The target is a PqqD family chaperone for lasso peptide biosynthesis, from Bacillales.

Target sequence: MDQNMKLSLSNTVVQTNGHLVSDMDGEKVMMSVNTGKYYNLGTVGGRIWELIASPVQVQHLIEQLMEEYEIDVDTCRTQVLEFLQMLLKEDLIQSAHSVHS

Starting nanobody, numbered sequentially along the chain: EVQVVESGGGLVQPGGSLRLSCAASGFTFSSSGTLVAWYRQAPGNQHERVAIILSERRREYPDSVKGRFTISRDNAKNTGYLQMNSLKSEDTAVYYCARGSFFGSRNDPDTYWGQGTQVTVSS

Every structure and outcome here is a computed prediction, not a laboratory measurement.

## Trial 1: F103L

The binder's F103, in CDR3, rests against target residues V44, G45, I48, Q79, V80 and F83, a largely hydrophobic pocket between helices. With F103L, the design ranks far better and becomes the parent sequence. Leucine keeps these contacts except G45, and its backbone forms a hydrogen bond to Q79. The smaller side chain probably lets the loop settle more comfortably.

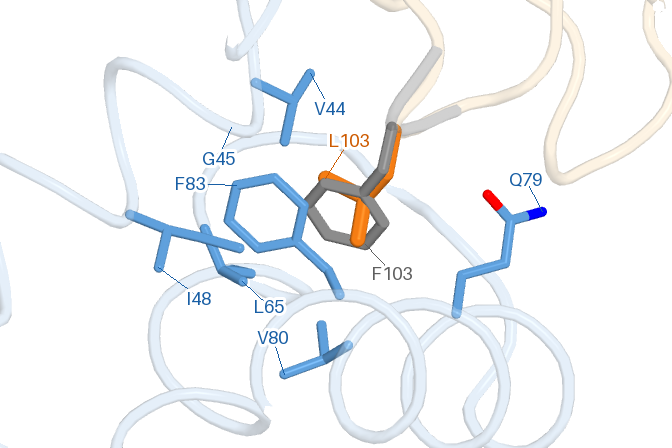
F103L near target V44, I48, Q79, V80 and F83, with the old side chain gray, the new one orange and target residues blue. These views use one predicted model apiece and draw its polar contacts as dashes; a bond that most other predictions lack is treated as absent in the text.

## Trial 2: S55N/E60H

In CDR2, S55 lies against target Y69 and E70, while E60 grazes T43. Under S55N/E60H, the modelled interaction gets much weaker. N55 adds hydrogen bonds to the target backbone at E67 and E68, H60 has no steady partner, and binder R58 loses its salt bridge to E68. The rearrangement may cost more than the new bonds return.

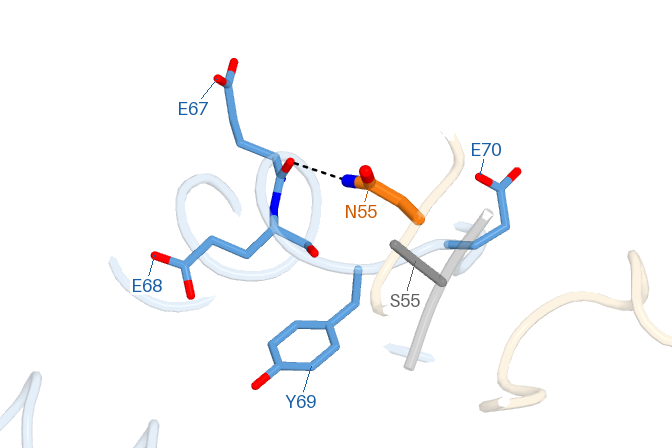
S55N beside target E67, E68, Y69 and E70.

## Trial 3: R106V

R106, in CDR3, forms salt bridges with target D25 and E27 and a hydrogen bond to the M24 backbone. R106V is predicted to be very harmful. Valine retains contact only with E27, including a hydrogen bond from its own backbone. A short, neutral side chain probably cannot satisfy this acidic patch.

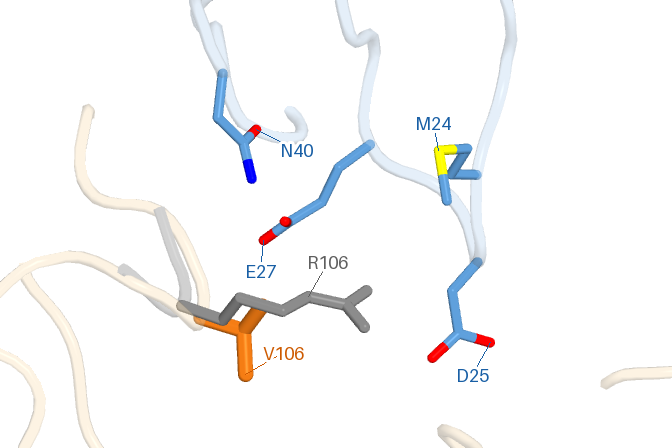
R106V with target M24, D25, E27 and N40.

## Trial 4: G33A/F102Y

G33, in CDR1, brushes target I71, T75 and Q79, and F102, in CDR3, nestles against V44, Y69 and I71. The G33A/F102Y variant ranks worse. It docks differently, with A33 making no steady contact and Y102 meeting target Y39, M86, K89 and E90. Either the added methyl or the added hydroxyl could disfavor the original arrangement.

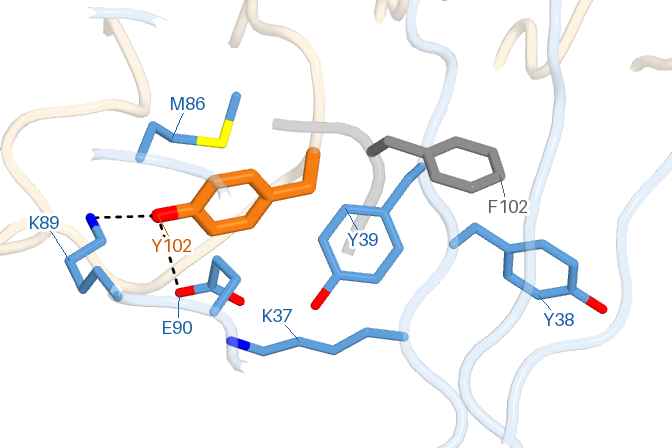
F102Y near target Y39, M86, K89 and E90, with the old binder superimposed on the new pose.

## Trial 5: S101R/R106P

In CDR3, S101 only skims target Q79, whereas R106 engages M24, D25 and E27. By the model, S101R/R106P is much less likely to bind. R101 gains a salt bridge to target E82, but P106 merely leans on E27. Losing the charge and backbone NH at position 106 plausibly outweighs any gain, consistent with R106V.

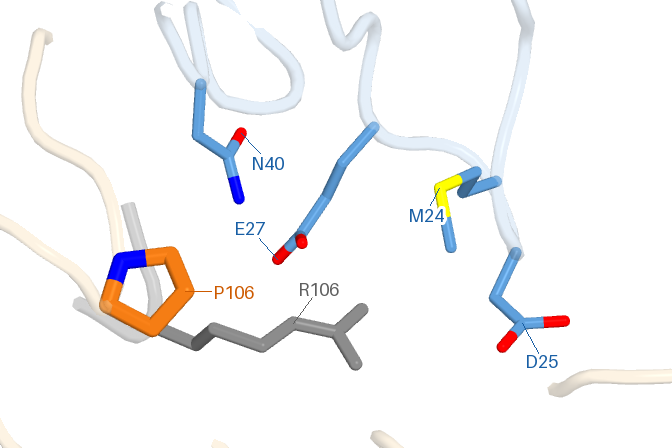
R106P beside target M24, D25, E27 and N40.

## Trial 6: R106K

R106K keeps the positive charge with which the binder meets target D25 and E27. It ranks far worse than the parent sequence. Lysine finds no steady contact, and framework residue R49 loses its hydrogen bond to the D25 backbone. In this background, charge alone seems unable to replace arginine's broad, hydrogen-bonding guanidinium group.

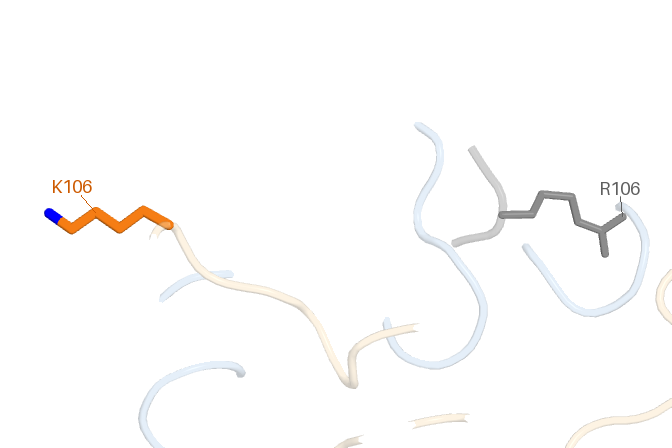
R106K, with the old binder superimposed on the new pose.

## Trial 7: L35T/S101R

Binder L35, in CDR1, lightly touches target V44, as S101 does Q79. L35T/S101R is predicted to be helpful, and both replacements join F103L in the parent sequence. T35 has no steady target contact, while R101 lies along Q79 and forms a salt bridge with E82. That charge pair is a plausible explanation, although neither replacement is tested alone.

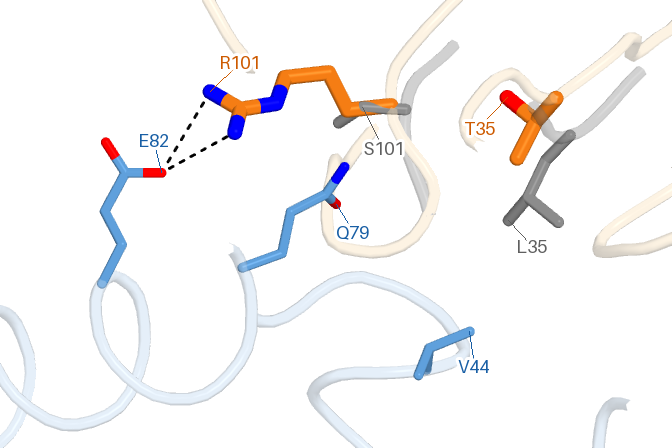
L35T/S101R with target V44, Q79 and E82.

## Trial 8: F102M

Binder F102 contacts target V44, Y69 and I71, and its backbone now hydrogen-bonds to Q79. F102M makes the modelled interaction weaker. Methionine keeps V44 and I71 but loses Y69 and the backbone bond. A flexible chain probably matches the target's tyrosine less well than a flat aromatic ring does.

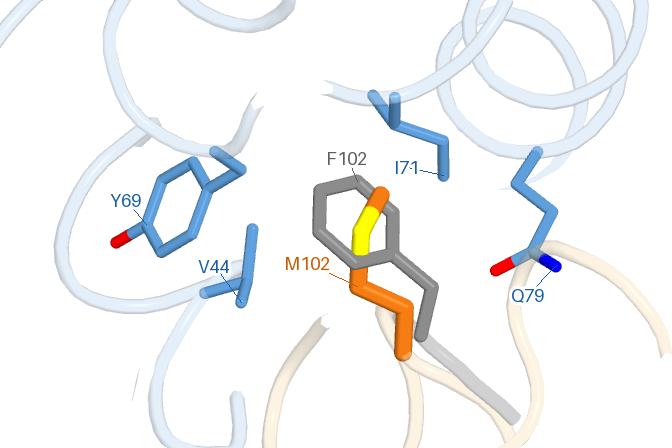
F102M among target V44, Y69, I71 and Q79.

## Trial 9: R101F

R101F puts an aromatic ring where the binder's arginine meets target Q79 and E82. The result ranks far worse. The binder shifts, the salt bridge disappears, and F101 contacts V44, I48, Q79 and F83. These line the pocket that L103 fills in the parent sequence, suggesting that the ring competes for an occupied site.

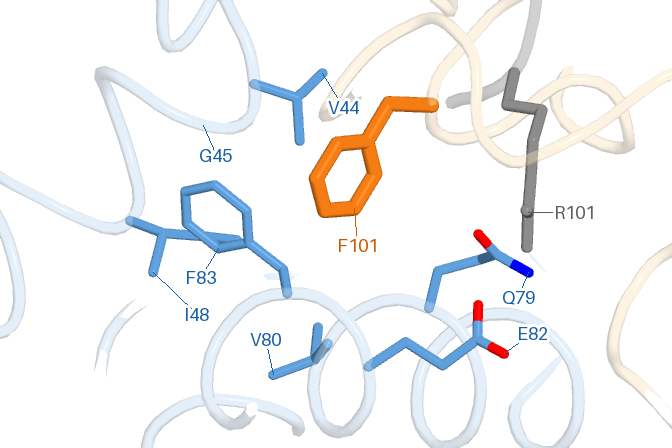
R101F near target V44, I48, Q79, E82 and F83.

## Trial 10: R101H/G104Y

Binder R101 pairs with target E82, and nearby G104 passes lightly over E27, G42 and T43. R101H/G104Y is predicted to be very harmful. H101 only grazes Q79, Y104 gains no firm contact, and binder F102 loses its backbone bond to Q79. The missing salt bridge, the loss of glycine's flexibility, or both may be responsible.

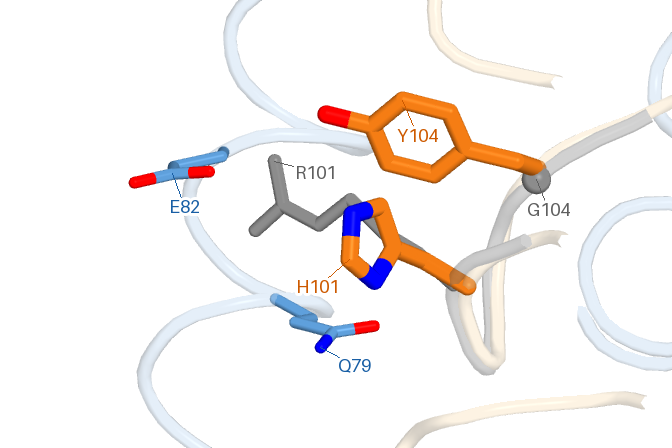
R101H/G104Y with target Q79 and E82.

## Trial 11: S55D/E60H

Binder S55 now touches target Y69 and hydrogen-bonds to its backbone, while E60 brushes T43. S55D/E60H leaves the design less likely to bind, by the model. D55 transfers these contacts to E70, and H60 has no steady partner. Aspartate may be unwelcome beside this acidic loop, but E60H, shared with trial 2, could also explain the decline.

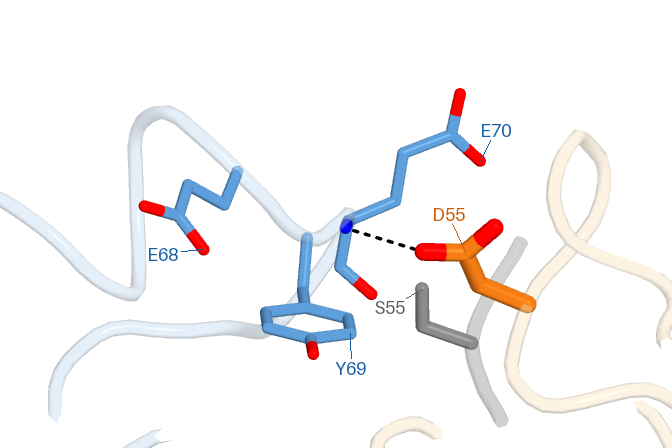
S55D beside target E68, Y69 and E70.

## Trial 12: R106P/N107F

In CDR3, R106 holds target M24, D25 and E27, and N107 hydrogen-bonds to N40. The modelled interaction gets much weaker with R106P/N107F. Proline rests against E27 and phenylalanine against N40, without the former salt bridges or hydrogen bonds. Simple contact appears to be a poor substitute on this polar surface.

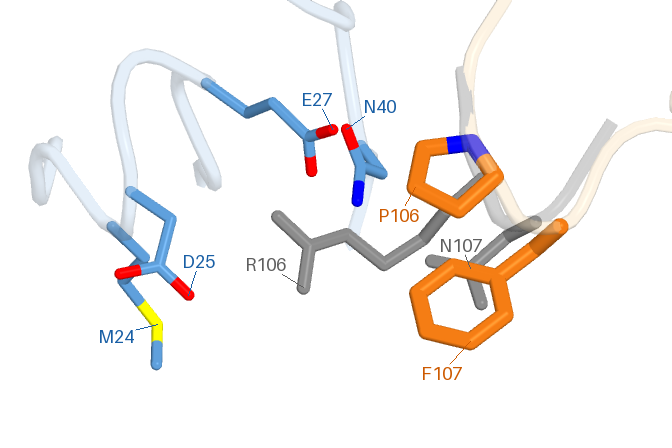
R106P/N107F with target M24, D25, E27 and N40.

## Trial 13: L54F/F102L

Binder L54, in CDR2, sits against target T43 and Y69, and F102 also touches Y69. Exchanging their side chains, L54F/F102L, gives a design that ranks worse. F54 adds contact with V44, while L102 keeps V44 and I71 but loses Y69, as does binder S55. A ring at 54 apparently does not make up for removing the one at 102.

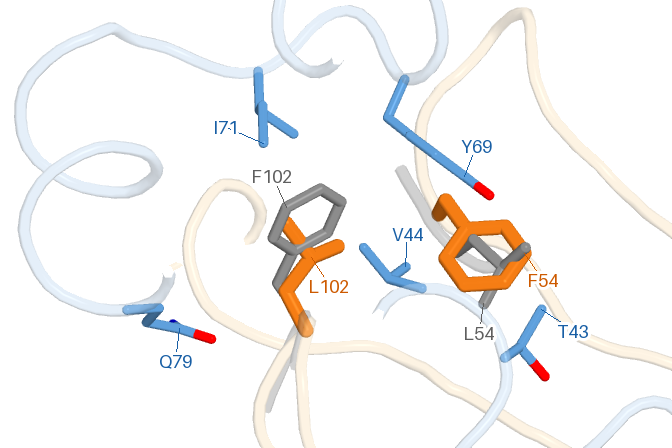
L54F/F102L among target T43, V44, Y69, I71 and Q79.

## Trial 14: R101L/F102L

Binder R101 meets target Q79 and E82, while F102 covers V44, Y69 and I71. R101L/F102L is predicted to be harmful. L102 preserves the phenylalanine's contacts this time, but L101 only skims Q79. The lost salt bridge is a likely contributor, though the smaller side chain at 102 may also matter.

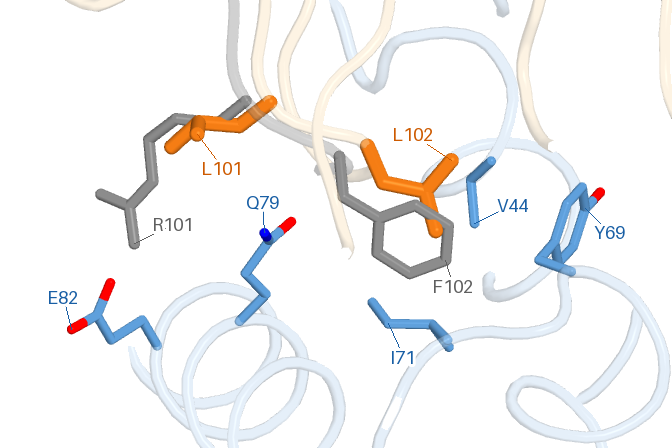
R101L/F102L near target V44, Y69, I71, Q79 and E82.

## Trial 15: L103Y

Binder L103 fills the pocket of target V44, I48, Q79, V80 and F83. By the model, L103Y makes binding less likely. Tyrosine leaves V44, I48 and V80 and lies against Q79, E82, F83 and M86, hydrogen-bonding to E82. It is probably too long and polar for the pocket.

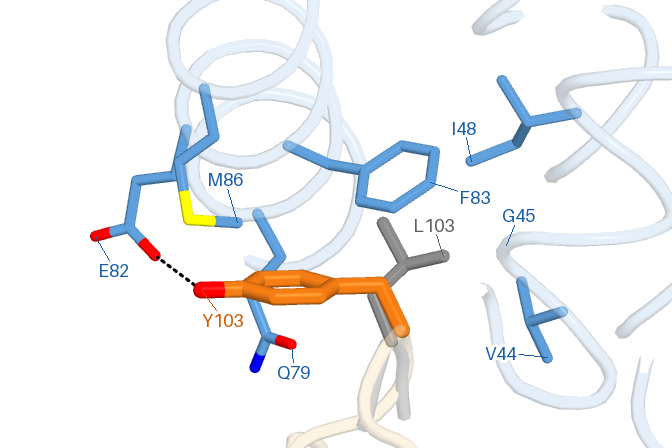
L103Y with target V44, I48, Q79, E82, F83 and M86.

## Trial 16: R106K

Binder R106 still engages target M24, D25 and E27, and R106K is now made in a parent sequence carrying L35T/S101R. It is predicted to be harmless, ranking about the same, and is not carried forward. Lysine keeps the salt bridge to D25 and the backbone hydrogen bond to E27, which may explain the contrast with trial 6. The contacts do not reveal why it stays engaged only here.

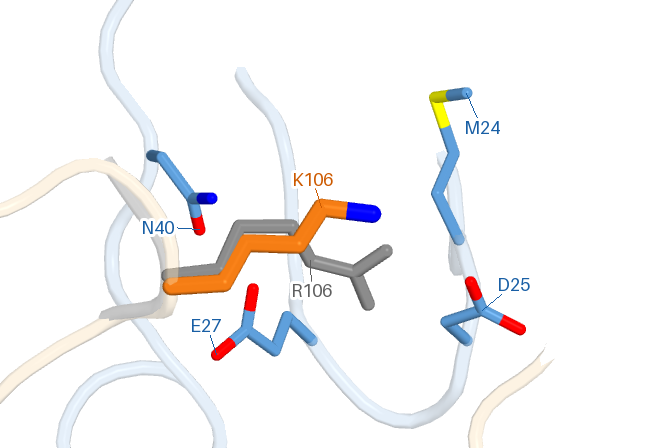
R106K beside target M24, D25, E27 and N40.

## Trial 17: F102L/R106L

F102L/R106L replaces both the binder's ring against target V44, Y69 and I71 and its arginine at D25 and E27. The design ranks far worse. L102 keeps its hydrophobic neighbors but loses the backbone bond to Q79, and L106 moves to target Y39, M86 and L87. Leaving the acidic patch is probably the larger cost, given the other neutral replacements at 106.

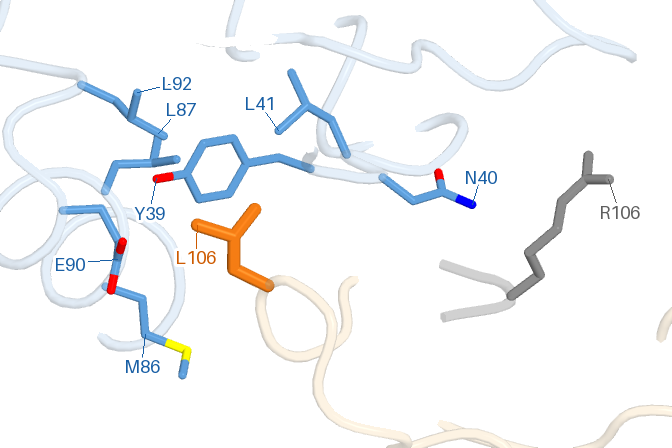
R106L near target Y39, M86 and L87, with the old binder superimposed on the new pose.

## What the predictions favor

The best design overall carries L35T/S101R/F103L, ranks far better than the start, and has a confidently predicted interface.

Final sequence: EVQVVESGGGLVQPGGSLRLSCAASGFTFSSSGTTVAWYRQAPGNQHERVAIILSERRREYPDSVKGRFTISRDNAKNTGYLQMNSLKSEDTAVYYCARGRFLGSRNDPDTYWGQGTQVTVSS

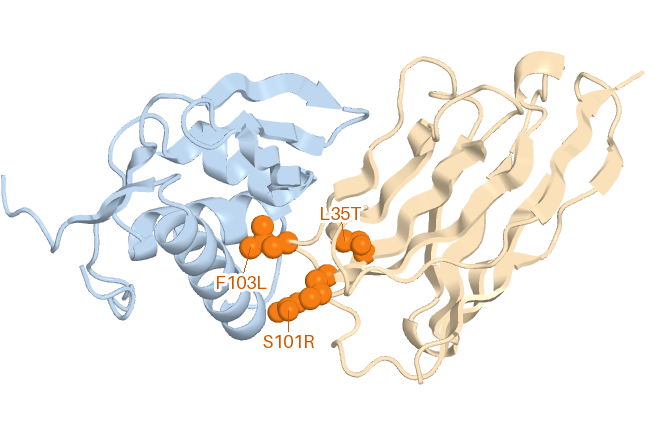
The final complex, with the target pale blue, the binder pale orange and the side chains changed by L35T/S101R/F103L as orange spheres.

CDR3 carries the core of the modelled interface. Position 103 favors leucine over phenylalanine or tyrosine in the pocket between the target's helices, while 102 favors phenylalanine against target V44, Y69 and I71. Positive charges flank this hydrophobic pair: arginine at 101 reaches target E82, and arginine at 106 reaches D25 and E27, with lysine tolerated there in only one background.

Around the core, binder R49 meets target D25 and T43, binder L54, S55 and R58 surround target Y69, binder R57 pairs with target E70, and binder S105 and N107 contact target N40. The predictions disfavor neutral residues at 106, hydrophobic residues at 101, and the paired replacements tried at 55 and 60. They favor a snug hydrophobic center bordered by long, positively charged side chains that reach the target's carboxylates.